Client: The target is the tRNA threonylcarbamoyladenosine biosynthesis protein TsaE from Candidatus Fraserbacteria.

Target sequence: MAKSKKSQRSTEESLTQSAEETRAFGRKLAGRLRPGDCLLLTGELGAGKTTLVQGLAEGLGLDPKEIISPTFVLIREHDGKIPLFHMDAYRIGNARELLEVGLAEYFQRSGITVIEWGEKVRGSVPSDAIEILLEIVKGDLRRIRLIRPKKS

Starting minibinder: MTIEELKKELEKNGFILEEQKTKRGTIFYKVLLKDGRPPSVMLAKYNEENKEEFKKAIEKEIEKLMKKYKIK

Modelled complex:
């Protein structure tokens, strides 16, 4: 029964009941990533995207207090054993312009790229990017779906 | 202060302001350390309507980088 799903696409679902649980999800996720991985975070405002990134940074041994919502900052690099490239695509109007200015460089570097509002740049990232959908269910309850597309 | 004056000030403080203009005319800026150490920061689009906010954002990022790497 369960083995037929392992031969295709991987979709994992988790429920979190607080910001702390969402941060813990990100912390655990860090242990499952490799340098070069790209994560696309999709979710409405307040769904927990930045909280998840704070947890991810913590799991990578970085200071989560350095993960903040940018105003004009598109990509910030966080140096560490495995660098974190944190991007917020909220203000992006044309994703193809990112390719012109070297977005693909980050996917080839030895680090993890995480993109908030990732749906805005889906066509400009590797096809094997990991998608994370964050959904507000109610109150502090969140549904997190981790989708790993086909890997070659 | 003009963008060129800001660029010179950044260079005095150990940074490079790299400018890249797209085919649509959008200008992206990247702040790099001269010695090749991370971090780099790519700032989003400049436009005349947010000129002062954009300048303040660059200055704020420089302050953070200088504190983090203890550069004067």
């Amino acid at each position: 029964m369960a083995k037929s799903k392992k031969s295709q696409r991987s979709t994992e679902e988790s429920l979190t009941q607080s910001a702390e649980e969402t941060r813990a999800f990100g912390r655990k996720l860090a242990g499952r990533l490799r340098p070069g991985d790209c994560l696309l975070l999709t979710g409405e405002l307040g769904a927990g995207k930045t909280t998840l990134v704070q947890g991810l940074a913590e799991g990578l041994g970085l200071d989560p207090k350095e993960i903040i919502s940018p105003t004009f900052v598109l990509i910030r690099e966080h140096d560490g054993k495995i660098p974190l490239f944190h991007m917020d695509a909220y203000r992006i109007g044309n994703a193809r312009e990112l390719l012109e200015v070297g977005l693909a460089e980050y996917f080839q570097r030895s680090g993890i790229t995480v993109i908030e509002w990732g749906e805005k740049v889906r066509g400009s990232v590797p096809s094997d990017a990991i998608e994370i959908l964050l959904e507000i269910v109610k109150g502090d309850l969140r549904r997190i779906r981790l989708i790993r597309p086909k890997k070659s | 202060m003009t963008i060129e004056e800001l660029k010179k000030e950044l260079e005095k403080n150990g940074f490079i302001l790299e400018e890249q203009k797209t085919k649509r005319g959008t200008i992206f800026y990247k702040v790099l350390l001269k010695d090749g150490r991370p971090p780099s920061v790519m700032l989003a689009k400049y436009n005349e309507e947010n000129k002062e906010e954009f300048k303040k954002a660059i200055e704020k990022e420089i302050e953070k980088l200088m504190k983090k790497y203890k550069i004067k």

Consultant: All the structures and outcomes here are model predictions, untested by experiment.

Client: Is the S40D/E61R variant predicted to bind weaker than the starting design, or stronger?

Consultant: Weaker, by prediction, with no reliable pose. Binder strand residue Ser40 hydrogen-bonds to the target's Glu77, and binder helix residue Glu61 forms a salt bridge with the target's Arg76. Both swaps would bring like charges together, a plausible cause.

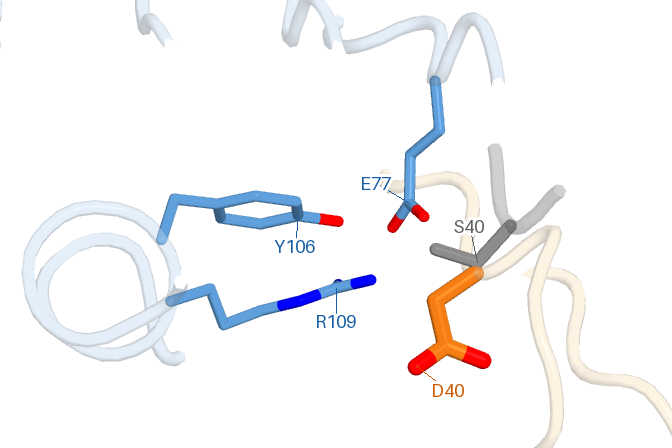
S40D beside target Glu77, Tyr106 and Arg109, with the old side chain gray, the new orange and the target blue. These views use one predicted model apiece and draw its polar contacts as dashes; the text goes by what most predictions agree on, which may be fewer bonds.

Client: Is L43M/Y69E expected to be a stronger binder?

Consultant: No, it is predicted to bind about as well. On the strand, Met43 keeps leucine's contact with target Val73 and adds Phe72, but binder Val41 leaves Val73, perhaps an even trade. Helix position 69 hardly touches the target either way. The starting design remains the incumbent.

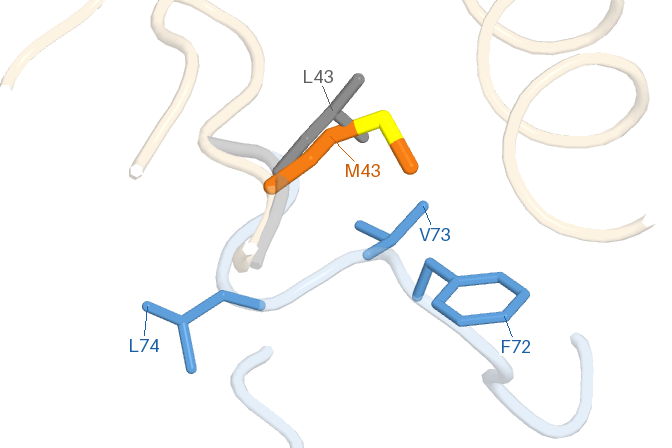
L43M with target Phe72, Val73 and Leu74.

Client: Does S40A/Y46K represent an improvement in predicted binding?

Consultant: Yes, a large predicted improvement, and it becomes the incumbent. Ala40 gives up serine's side-chain bond to target Glu77 but keeps the backbone pairing. Loop residue Lys46 grazes target Arg91, where tyrosine had no steady contact. Elsewhere, binder Pro38 gains target Phe85 and binder Lys30 gains Val101. The binder may seat better, though neither swap can be credited alone.

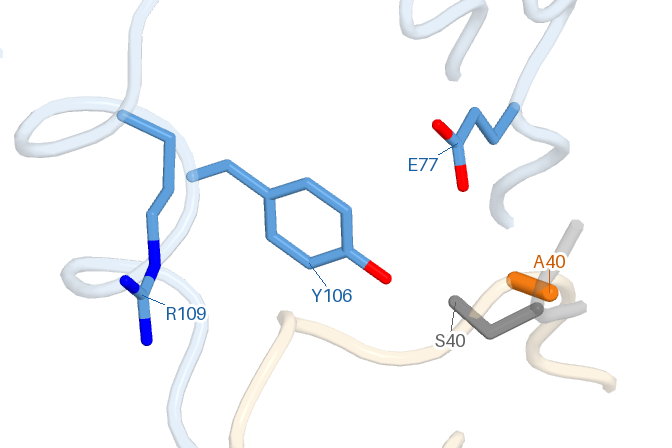
S40A with target Glu77, Tyr106 and Arg109.

Client: In what direction, if any, would A40G/M42N move computed binding?

Consultant: Sharply downward, the predictions say. Both strand positions keep their backbone bonds, but Asn42 loses methionine's packing against target Leu74 and Ile75. That lost nonpolar contact may matter, and flexible glycine may loosen the strand.

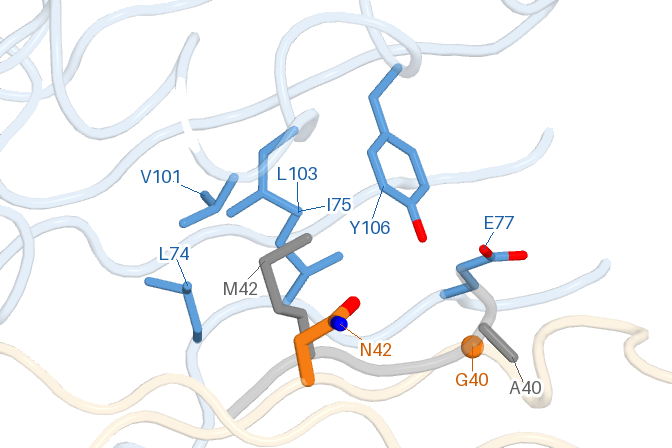
M42N and A40G with target Leu74, Ile75 and Glu77.

Client: Does F28L/L43V help or hurt?

Consultant: It is predicted to hurt badly. The binder's Phe28, on its second strand, lies against target Leu74, Ile92, Glu97, Leu98 and Val101; leucine reaches only Val101. Val43 still touches target Phe72 and Val73, so the missing ring is the likelier cause.

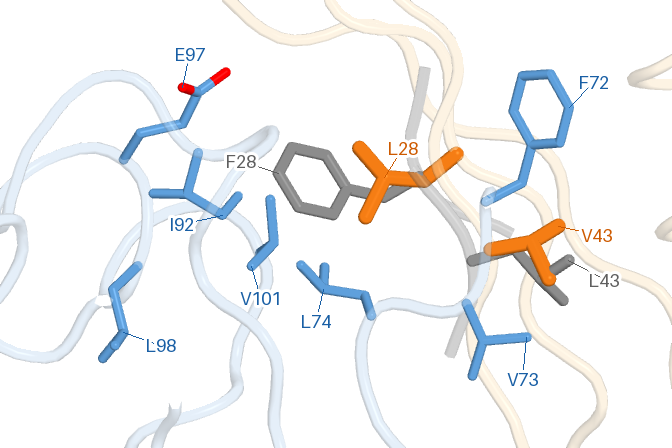
F28L and L43V with target Phe72, Val73, Leu74 and Val101.

Client: Is M42Q/A44V expected to bind weaker than the incumbent, or stronger?

Consultant: Much weaker, as modelled. Gln42 trades target Leu74 for Leu103, while Val44, on the same strand, adds packing on target Leu74 and Arg91. Binder Pro38 and Pro39 lose target Phe85 and Tyr106. A polar amide may sit poorly among these nonpolar side chains.

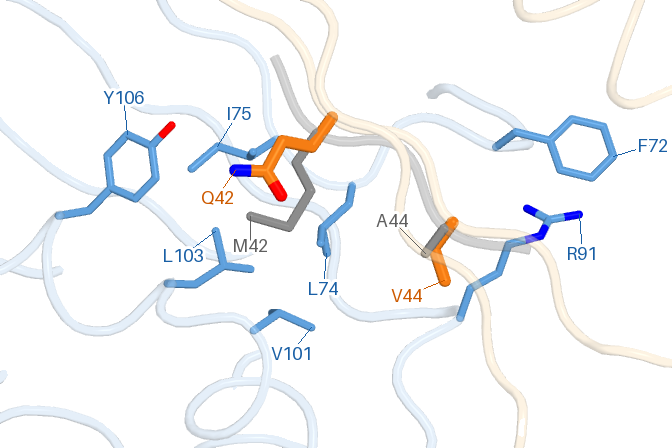
M42Q and A44V with target Leu74, Ile75, Arg91 and Leu103.

Client: Is F28L/L43M modelled as a stronger binder?

Consultant: No, it is predicted to be weaker. Leu28 again retains only target Val101. Met43 leaves target Val73, packs against Leu74, Arg91 and Ile92, and takes up backbone pairing with Phe72, suggesting the strand slips by one residue. Since L43M appeared tolerated earlier, suspicion falls on F28L.

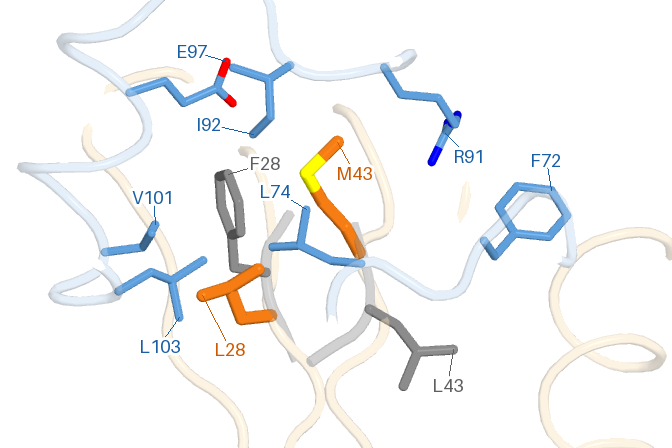
L43M and F28L with target Phe72, Leu74, Arg91 and Val101.

Client: Does F28M/M42E improve predicted binding?

Consultant: No, the prediction is a severe regression, without a dependable pose. The variant removes the binder's broad ring and puts a charge where its methionine met target Leu74 and Ile75. Either could be responsible.

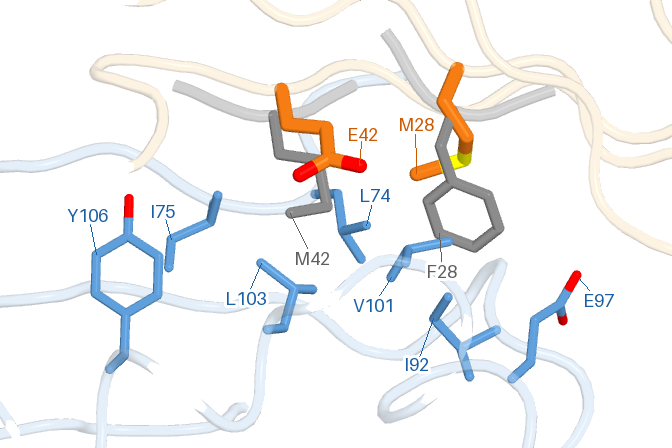
M42E and F28M with target Leu74, Ile75, Ile92 and Val101.

Client: Which way is A57N/E61Y expected to move binding?

Consultant: Steeply downward, as modelled. On the binder's second helix, Asn57 touches target Phe72 as alanine did. Tyr61 keeps target Val73 but replaces the Arg76 salt bridge with a hydrogen bond. Losing that charge pair, or placing a polar group against the ring, could explain it.

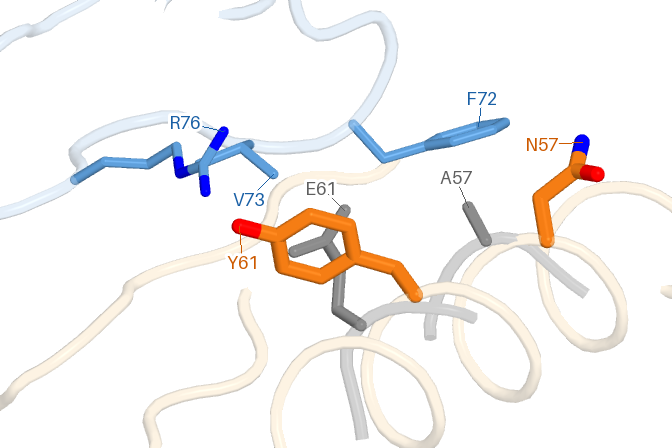
E61Y and A57N with target Phe72, Val73 and Arg76, the old binder laid onto the new pose.

Client: Does A40P/K45L help or hurt?

Consultant: It is expected to hurt considerably. Pro40 keeps a backbone bond to target Glu77, but proline has no amide hydrogen and may distort the strand. Further along, Leu45 only brushes target Phe72, which lysine packed against. The binder also loses contacts with target Phe85 and Tyr106.

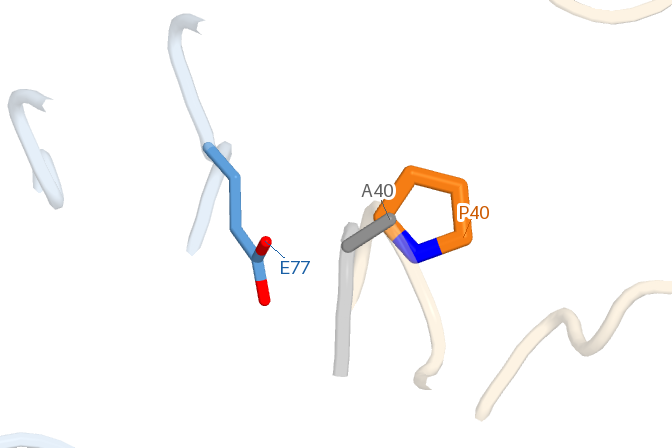
A40P with target Glu77.

Client: Is Q20E/A40H/A44W predicted to bind weaker or stronger?

Consultant: Far weaker, by prediction, and no convincing pose emerges. Gln20, on the binder's first strand, hydrogen-bonds to target Glu100's backbone, where another acid may be repelled. Histidine and tryptophan may also crowd the strand's pairing with target Glu77 and Phe72.

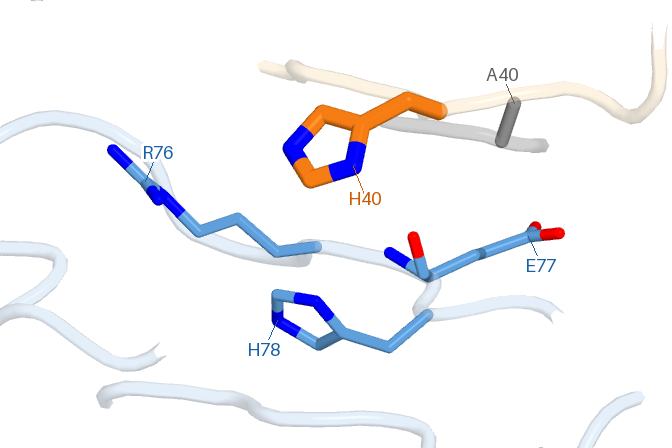
A40H with target Arg76, Glu77 and His78.

Client: Is R37Y/A57R/E61R expected to be a stronger binder?

Consultant: No, it is predicted to be much weaker, with its placement uncertain. It removes the salt bridges from binder loop residue Arg37 to target Glu77 and from binder Glu61 to target Arg76. It also puts a long, charged side chain beside target Phe72. Their effects cannot be separated.

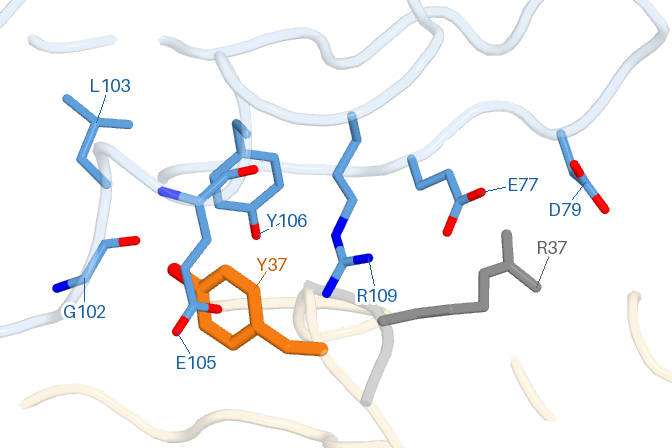
R37Y with target Glu77, Asp79 and Glu105, the variant laid onto the earlier design's pose.

Client: Does K46M/F54L represent an improvement?

Consultant: No, a large predicted regression. Met46 loses lysine's light touch on target Arg91, while helix residue Leu54 still meets target Phe72. The binder's contacts with target Phe85, Val101 and Tyr106 also suffer. The modest local changes do not readily explain so large a drop.

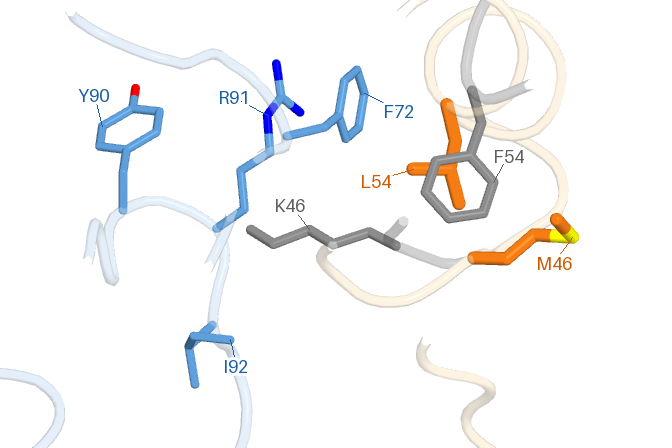
F54L and K46M with target Phe72, Tyr90 and Arg91.

Client: In what direction would K30R/E61W move modelled binding?

Consultant: Well downward, by prediction. On the second strand, Arg30 exchanges lysine's hydrogen bond and packing with target Val101 for a salt bridge to Glu105. Trp61 loses both target Val73 and Arg76, and binder Ala40 unpairs from target Glu77. One new charge pair apparently cannot compensate.

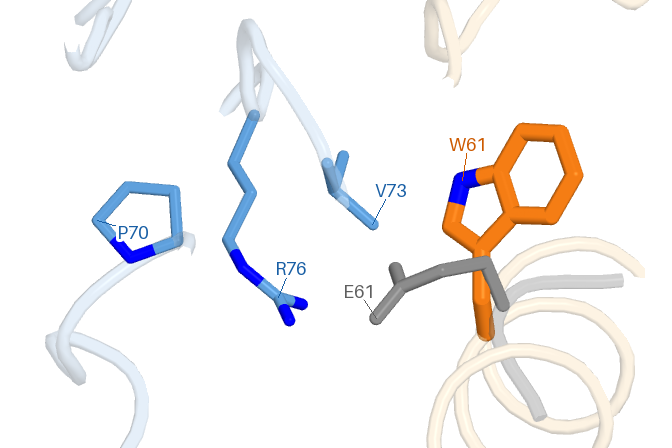
E61W with target Pro70, Val73 and Arg76.

Client: Does K23P/G36R help or hurt?

Consultant: It is predicted to help, and becomes the incumbent. Neither loop position had steady target contact. Now Pro23 grazes target Glu100, Arg36 forms a salt bridge with target Glu77, and binder Arg37 gains one with target Glu105. Matching these acids is a plausible benefit, though proline might also steady its loop.

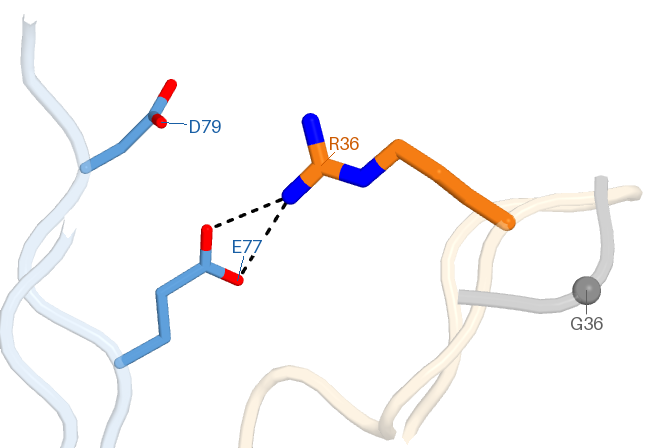
G36R with target Glu77 and Asp79.

Client: Is P38Y/A40E/M42Y expected to bind weaker or stronger?

Consultant: Much weaker, the predictions say. Binder loop residue Pro38 nestles among target Phe85, Glu105, Tyr106 and Ser110, whereas tyrosine just skims Glu105. Glu40 loses the pairing with target Glu77. Tyr42 reaches target Leu103, Glu105 and Tyr106 but drops its backbone bond to Ile75. Bulk and charge seem to pry this end of the strand away.

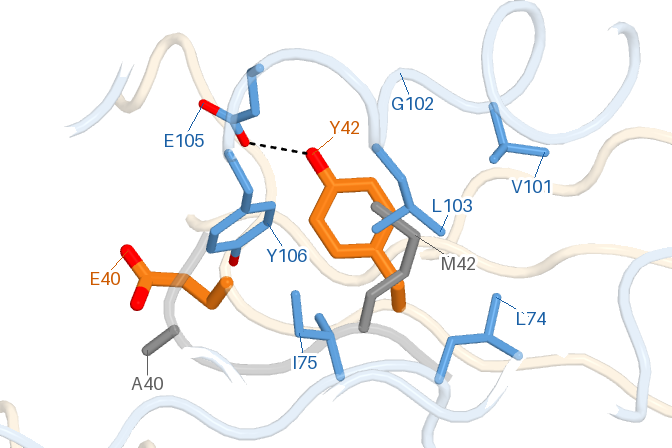
M42Y and A40E with target Leu74, Ile75, Glu105 and Tyr106.

Client: Is M42T/A44M/M66F modelled as a stronger binder?

Consultant: Yes, it is predicted to be stronger, and takes over as incumbent. Thr42 packs only on target Leu74, giving up side-chain contact with Ile75 and Val101, but retains the backbone pairing; threonine generally suits strands. Met44 keeps alanine's backbone bonds and adds packing on target Leu74, Arg91 and Ile92, which may outweigh that loss. Helix position 66 has no steady target contact before or after. No swap is isolated here.

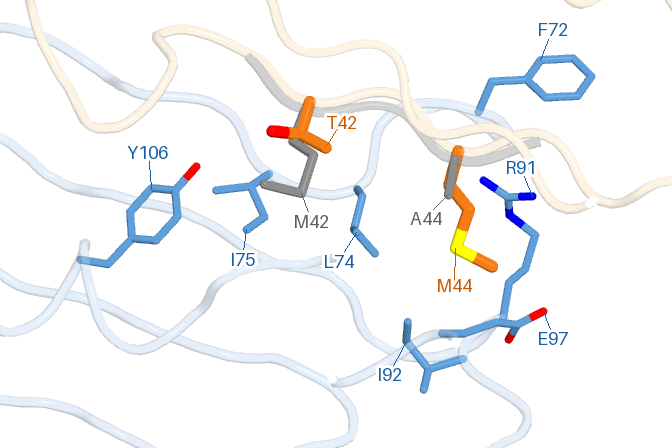
M42T and A44M with target Leu74, Ile75, Arg91 and Ile92.

Client: Which design is best overall?

Consultant: That last variant, carrying K23P/G36R/S40A/M42T/A44M/Y46K/M66F. It is predicted to bind far better than the start, with a confidently modelled interface.

Final sequence: MTIEELKKELEKNGFILEEQKTPRGTIFYKVLLKDRRPPAVTLMKKNEENKEEFKKAIEKEIEKLFKKYKIK

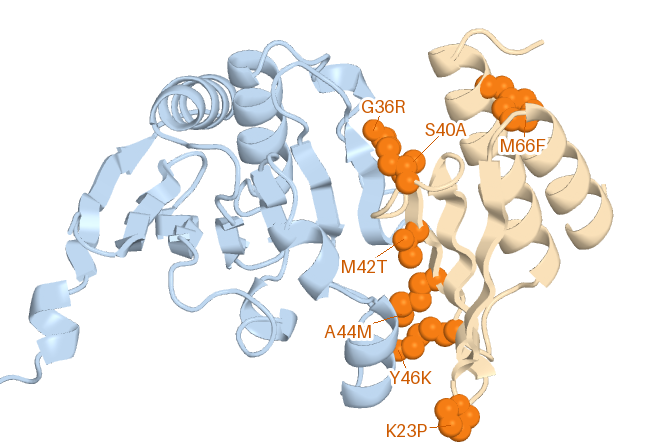
The whole final complex, target pale blue and binder pale orange, with side chains that differ from the start as orange spheres.

Client: What does this target want from a binder?

Consultant: The predictions favor a strand whose positions 40, 42 and 44 pair with the target's backbone from Phe72 to Glu77. They prefer small alanine at 40, and threonine at 42 together with methionine at 44, which covers target Leu74 and Ile92. Binder Phe28 supplies a broad ring over target Leu74 and Val101, Pro38 fits against target Phe85 and Tyr106, and Leu43, Phe54 and Ala57 give target Phe72 nonpolar neighbors.

Around that core, they favor complementary charges: binder Arg36, Arg37, Lys46 and Glu61 opposite target Glu77, Glu105, Glu97 and Arg76, respectively.

They disfavor variants that lose the ring at binder position 28 or the acid at 61, put glycine, proline, an acid or bulk at 40, or put an amide, acid or tyrosine at 42. Because swaps always come in combination, each single-position preference remains an inference.